Scientist: The target is the lysozyme inhibitor LprI N-terminal domain-containing protein from Asticcacaulis: MKTAATIALLTLGLSTPLMAAESTLKAREAEAIALHKKDQELAYRIEDDFKRGDKATACAGLKQSVEQRRWIATTVAGTQAELKSGKASAADIAAFPQIDENVEATALNLKHVEQDLASKCS

The starting design is a 68-residue minibinder: MSERIKEGVKELIKNNPEFREISKEAAETHPPTSEDEKILYTFRYISSQILLWLPKEQRKEVLEVMKQ

Backbone model:
């Protein structure tokens, strides 16, 4: 993946055809998955901070988690919109068979973190 | 975490060997100090599995719990 992106950078200044769009959706998915894992570790630290009574640090963590979850939900919804636009390749459509469920799940995860922030940090 | 989500997670664990293994993995990552913490950590692990492409048959059950 990084080698292919590097080659595109070195070869053509306008190398963003339909092939680049396909790799863009998979790249966005990879970023969303990586950020999700980072947020999962943050969630454990937030709980530990609350348990030791460090509400200020815990609530700063919750604010960070809301921003990370918002980015994830927005990115996954954007991928869904591109897949449904009529312009996505058959390969991309086949690569994201769970996109509707992922949009719903990421929206619910964001809602839960927003509710935690509001109830525990207001 | 709401009582409804807590009960839904207990049912997932009770009814599914796969979610029992997930509960074990969550406990190994962050050892819970109470049953409520065990359920919370299991819920967080399960809800992240949707993003990691859980098998189709389990996704509906997880989404129903998350909607509580």

Where does it sit?

Colleague: Across a largely helical surface. The binder's third helix meets target Tyr44, Glu47, Lys51 and His112. The following loop lies against target His36, Gln98, Ala105 and Thr106, and the fourth helix runs along the target from Glu101 to His112. The structures and outcomes here are all computed, not measured.

Scientist: What does Phe43→Lys in the binder do to binding?

Colleague: It is predicted to weaken binding greatly. Phe43, in the third helix, rests against target His112, and with lysine the binder has no reliable placement. A flexible, charged chain probably cannot replace the ring's flat packing surface.

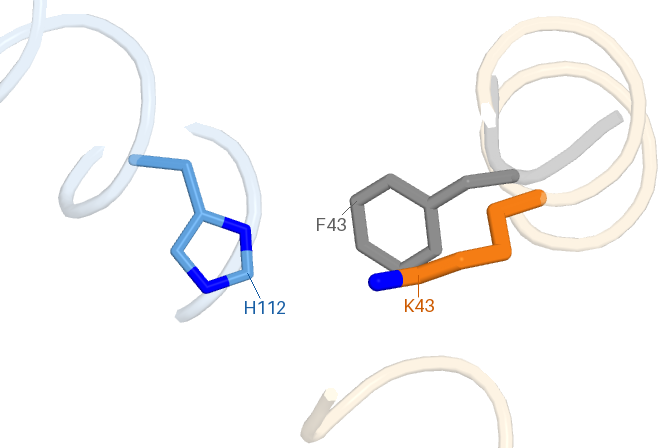
Phe43→Lys beside target His112, with the old side chain gray, the new one orange and target residues blue. Each close-up shows one of several predicted models, with close polar atoms joined by dashes; the text counts only contacts that most of the models share.

Scientist: If the starting design acquires Met66→Arg instead, which way does binding move?

Colleague: Sharply downward, the prediction says. Met66, in the fourth helix, lies on target Ala105 and Leu108 and makes a backbone hydrogen bond to His112. The arginine design finds no convincing fit, perhaps because that nonpolar patch accommodates a charge poorly.

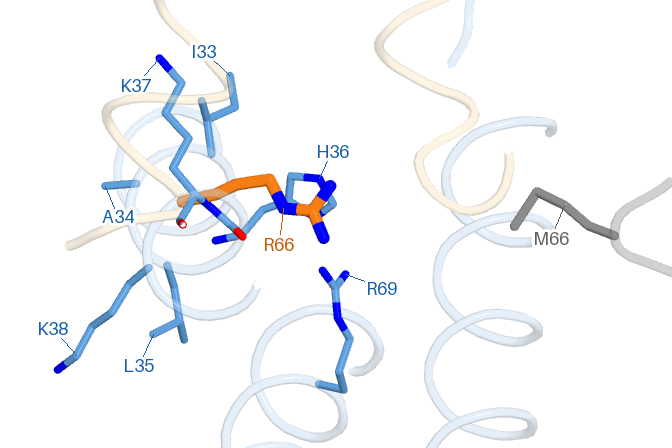
Met66→Arg, laid onto the earlier design's pose, with target Ile33 through Lys38 and Arg69.

Scientist: What would you anticipate from Gln49→Tyr?

Colleague: A predicted improvement, making this the best design so far. The loop glutamine has no lasting partner, whereas tyrosine nestles among target Ala32, Ile33, His36, Asn102 and Thr106 and hydrogen-bonds to the Ile33 backbone. Binder Ser47 also gains a backbone hydrogen bond to target Asn109. The ring seems to fill a vacant pocket between helices.

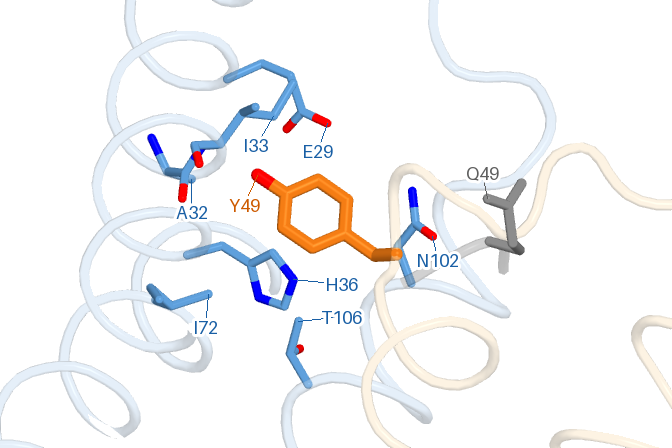
Gln49→Tyr, with the old binder laid onto the new pose, among target residues including Ile33, His36, Asn102 and Thr106.

Scientist: Good or bad for binding: adding Tyr45→Arg?

Colleague: Good, as modelled, and it is carried forward. Neither residue at this third-helix position holds a contact with the target. Binder Tyr49 now also reaches target Val76, so the effect may be indirect, but the contacts give no clear explanation.

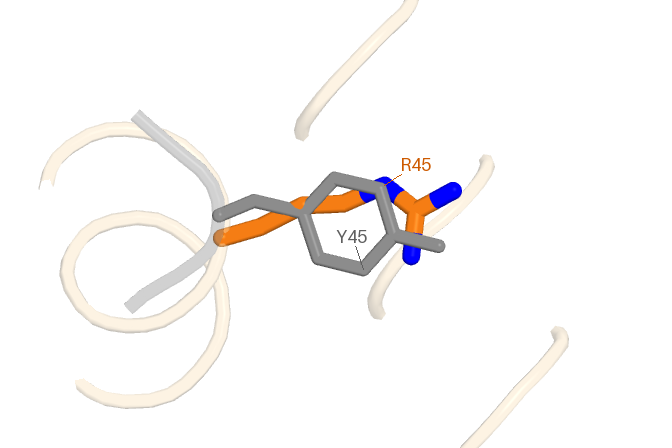
Tyr45→Arg, with no target residue near enough to be drawn.

Scientist: Is Leu52→Asn expected to increase affinity?

Colleague: No, about the same affinity is expected, so leucine stays. This loop position's backbone hydrogen bond to target Gln98 fades to a glancing contact, and binder Arg44 loses its backbone hydrogen bond to target Gln40. Apparently neither bond is decisive.

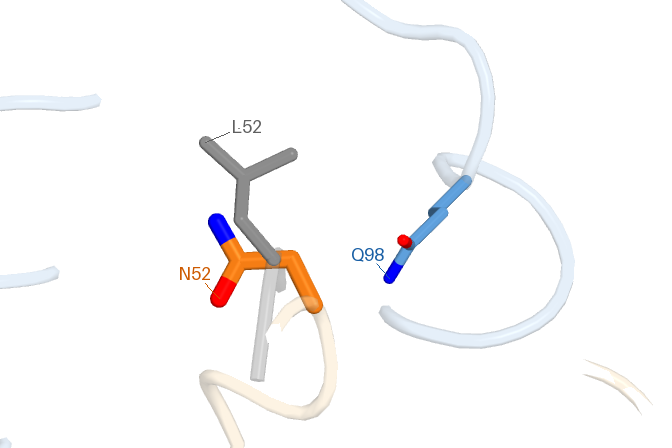
Leu52→Asn beside target Gln98.

Scientist: What happens if we go with Ser48→Ala?

Colleague: Predicted binding gets much weaker. Ser48 only grazes target His36, Gln40 and Asn109, and alanine keeps no regular contact. Next door, binder Tyr49 loses a hydrogen bond to target Glu29 and its packing with Val76 and Thr106. The serine hydroxyl may help shape the loop that seats the tyrosine.

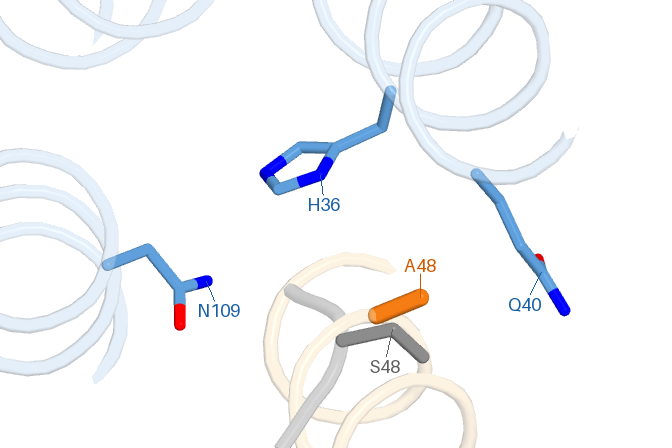
Ser48→Ala with target His36, Gln40 and Asn109.

Scientist: What does Ala26→Val do?

Colleague: It weakens computed binding. Ala26, in the second helix, has no steady partner, while valine just brushes target Tyr44, and binder Lys67 gains packing against target Glu104. Those contacts don't explain the decline, though valine generally suits a helix less well than alanine.

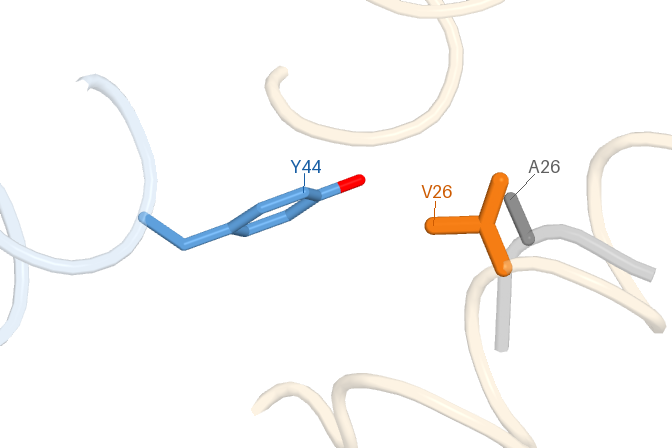
Ala26→Val near target Tyr44.

Scientist: Suppose the best design so far acquires Tyr41→Phe + Leu52→Asn + Leu63→Ile. Where does binding go?

Colleague: Far downward, by prediction. Phe41 keeps the contact with target Tyr44, and Asn52 trades the backbone bond to target Gln98 for a light touch on Ile33. Ile63 retains target Glu101 and Glu104 but loses Ala105. Binder Tyr49 again loses target Glu29, Val76 and Thr106. Asn52 is tolerated alone, but the blame within this combination can't be assigned.

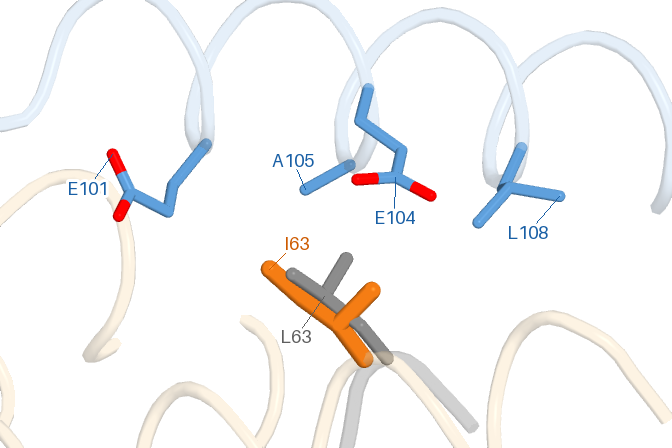
Leu63→Ile with target Glu101, Glu104, Ala105 and Leu108.

Scientist: What outcome would you anticipate for Leu52→Asn + Met66→Leu + Lys67→Arg?

Colleague: A decline in modelled binding. Asn52 hydrogen-bonds to target Asn102 in place of Gln98, and Leu66 preserves methionine's contacts. Arg67 keeps the salt bridge to target Glu104 but leaves Leu108. Elsewhere, binder Arg44 comes near the similarly positive target Arg69, and binder Tyr49 loses the same partners as before. Repulsion or a looser tyrosine could contribute.

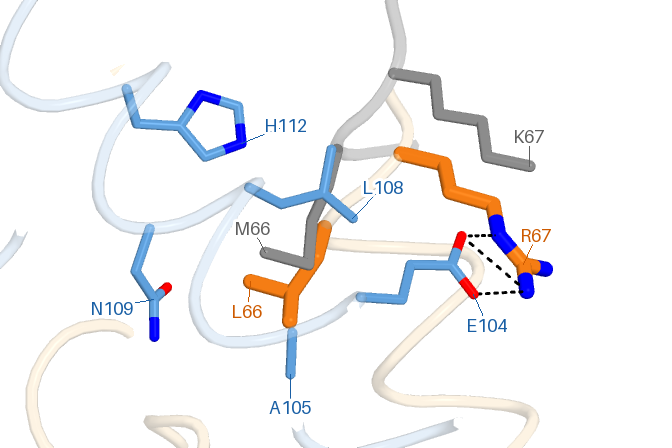
Met66→Leu + Lys67→Arg with target Glu104, Ala105, Leu108, Asn109 and His112.

Scientist: Is Met66→Leu + Lys67→Leu good or bad for binding?

Colleague: Very bad in the prediction, which cannot place the binder with confidence. Leucine at 67 cannot form lysine's salt bridge with target Glu104. Since Leu66 keeps its contacts in the previous design, the missing charge is the likelier cause, though neither change appears alone.

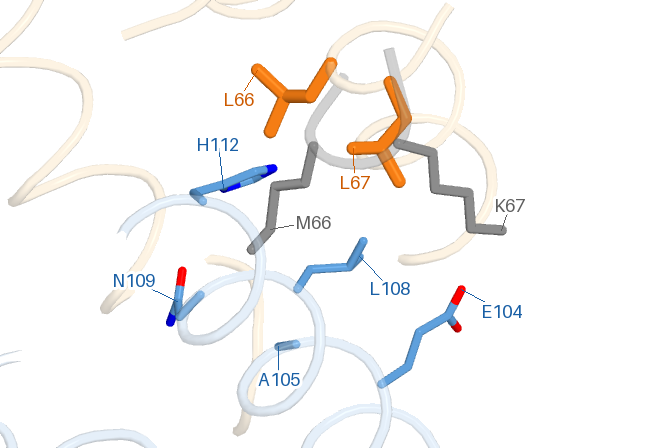
Met66→Leu + Lys67→Leu, laid onto the earlier design's pose, with target Glu104, Ala105, Leu108, Asn109 and His112.

Scientist: Should Thr33→Glu + Lys67→Arg increase affinity?

Colleague: Yes, an increase is expected, and this becomes the best design so far. Binder Thr33, in a loop, hardly reaches target Lys51, but the longer, negative glutamate forms a salt bridge with it. Arg67 still pairs with target Glu104 while giving up Leu108, and binder Tyr49 loses its bond to target Glu29. The new charge pair is a plausible reason, but the changes share the credit.

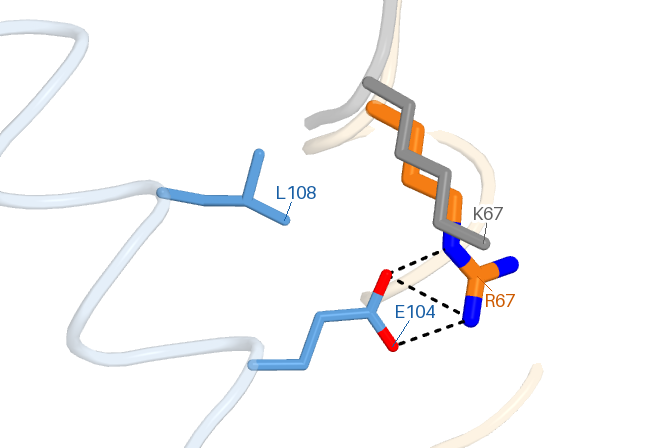
Lys67→Arg with target Glu104 and Leu108.

Scientist: What happens to binding with Trp53→Met on top of that?

Colleague: It is predicted to get weaker. The loop tryptophan covers target Pro97 and Gln98, whereas methionine only skims Gln98. Binder Tyr49 gains a backbone bond to target His36, but binder Ile5, Leu40 and Arg44 lose contacts with target His112, Glu47 and Gln40, respectively. The broad ring may steady the binder in a way a thin chain cannot.

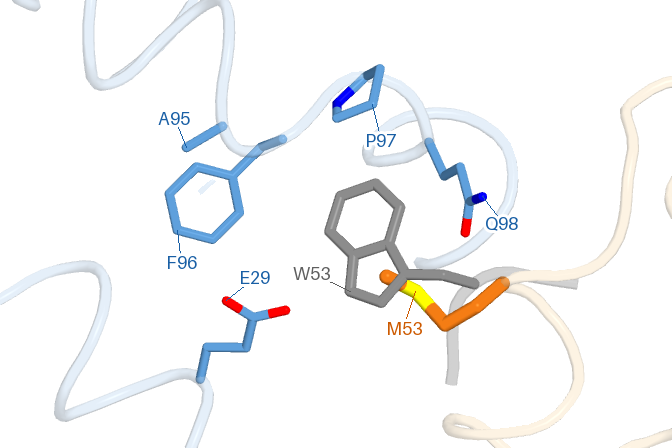
Trp53→Met with target Glu29, Ala95, Phe96, Pro97 and Gln98.

Scientist: What does Tyr41→Phe + Leu52→Asn + Leu63→Ile do now that the binder carries Glu33 and Arg67?

Colleague: It weakens predicted binding here too. Phe41 still meets target Tyr44, and Asn52 makes faint contact with target Gln98, where leucine now has none to speak of. Ile63 keeps target Glu104 but loses Glu101 and Ala105. Isoleucine branches next to the backbone and may fit this surface poorly, although its effect isn't isolated.

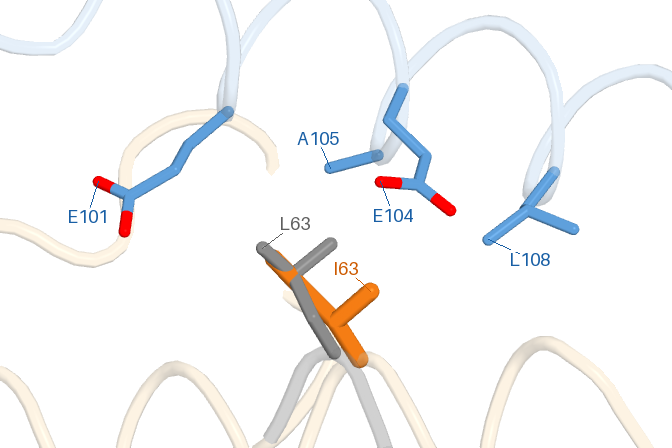
Leu63→Ile beside target Glu101, Glu104, Ala105 and Leu108.

Scientist: Which direction would binding move with Ile50→Pro + Leu51→Pro + Leu63→Phe?

Colleague: Upward, as computed, and all three are carried forward. Position 50 goes from grazing target Asn102 to resting on Ile33, while position 51 keeps a slight contact with Asn102 and drops Gln98. Phe63 spans target Glu101, Glu104 and Ala105, as leucine does. Binder Glu37 and Tyr41 settle against target Glu47, the tyrosine adding a hydrogen bond, while binder Leu40 and Arg59 lose packing with target Glu47 and Gln98, respectively. The prolines may stiffen the loop and the ring may pack more fully, but their contributions can't be separated.

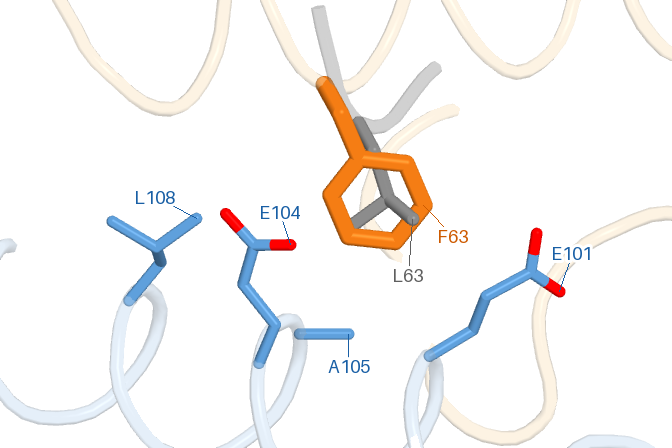
Leu63→Phe with target Glu101, Glu104, Ala105 and Leu108.

Scientist: What would you expect from Leu40→Val + Arg44→Met + Arg67→Glu?

Colleague: A large predicted decline. Val40 sits more firmly on target Glu47 than leucine does. Met44 stays against target Ala43 and Tyr44 but forfeits the salt bridge to Glu47, and binder Tyr41 loses its hydrogen bond there. Glu67 reaches target Leu108 but puts a negative charge beside Glu104, formerly a salt-bridge partner. Together, the lost charge pairs probably outweigh any added packing.

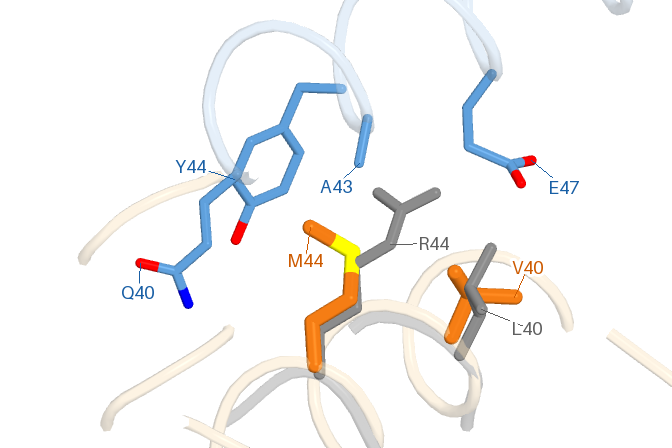
Leu40→Val + Arg44→Met with target Gln40, Ala43, Tyr44 and Glu47.

Scientist: Good or bad for binding: Phe63→Thr?

Colleague: Bad, according to the prediction. The ring's coverage of target Glu101, Glu104 and Ala105 shrinks to a marginal contact with Glu104, and binder Glu37 and Tyr41 lose their packing with target Glu47, along with the tyrosine's hydrogen bond. Threonine seems too short for this patch and, like isoleucine, branches close to the backbone.

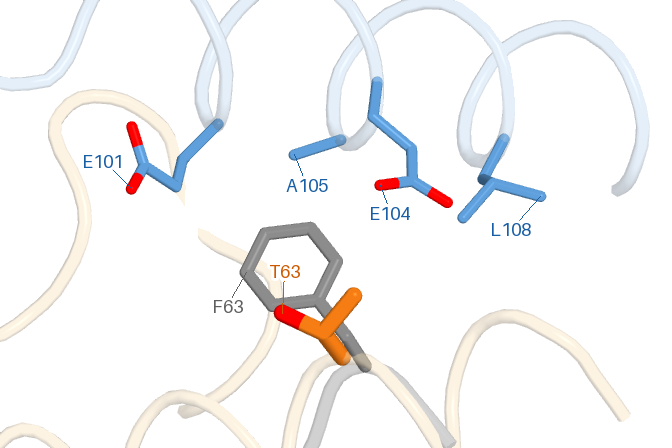
Phe63→Thr with target Glu101, Glu104, Ala105 and Leu108.

Scientist: Which design is best overall?

Colleague: The one with Thr33→Glu + Tyr45→Arg + Gln49→Tyr + Ile50→Pro + Leu51→Pro + Leu63→Phe + Lys67→Arg. It is predicted to bind far better than the start, with a confidently modelled interface. Its sequence is: MSERIKEGVKELIKNNPEFREISKEAAETHPPESEDEKILYTFRRISSYPPLWLPKEQRKEVFEVMRQ

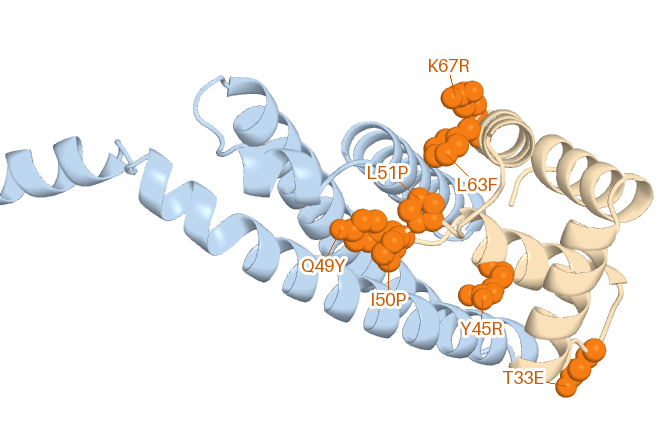
The whole final complex, with the target pale blue, the binder pale orange and side chains that differ from the start as orange spheres.

Scientist: So what does this target want from a binder?

Colleague: The predictions favor a tyrosine at binder position 49, filling the pocket around target Ile33, His36, Val76 and Thr106, with Ser48 beside it. They favor aromatic rings at binder 43 and 53, phenylalanine or leucine at 63, and a nonpolar chain such as methionine at 66, over target Ala105 and Leu108.

Around that packing, they favor complementary charges: binder Glu33 and Glu37 facing target Lys51, and binder Arg44, Arg59 and Arg67 facing target Glu47, Glu101 and Glu104, respectively. Binder Arg45 helps without a steady contact, and the loop prolines have support only as part of a combination.

On the binder, they argue against a positive charge at 43 or 66, valine at 26, alanine at 48, methionine at 53, short or early-branching chains at 63, and combinations that remove the positive charge at 44 or 67.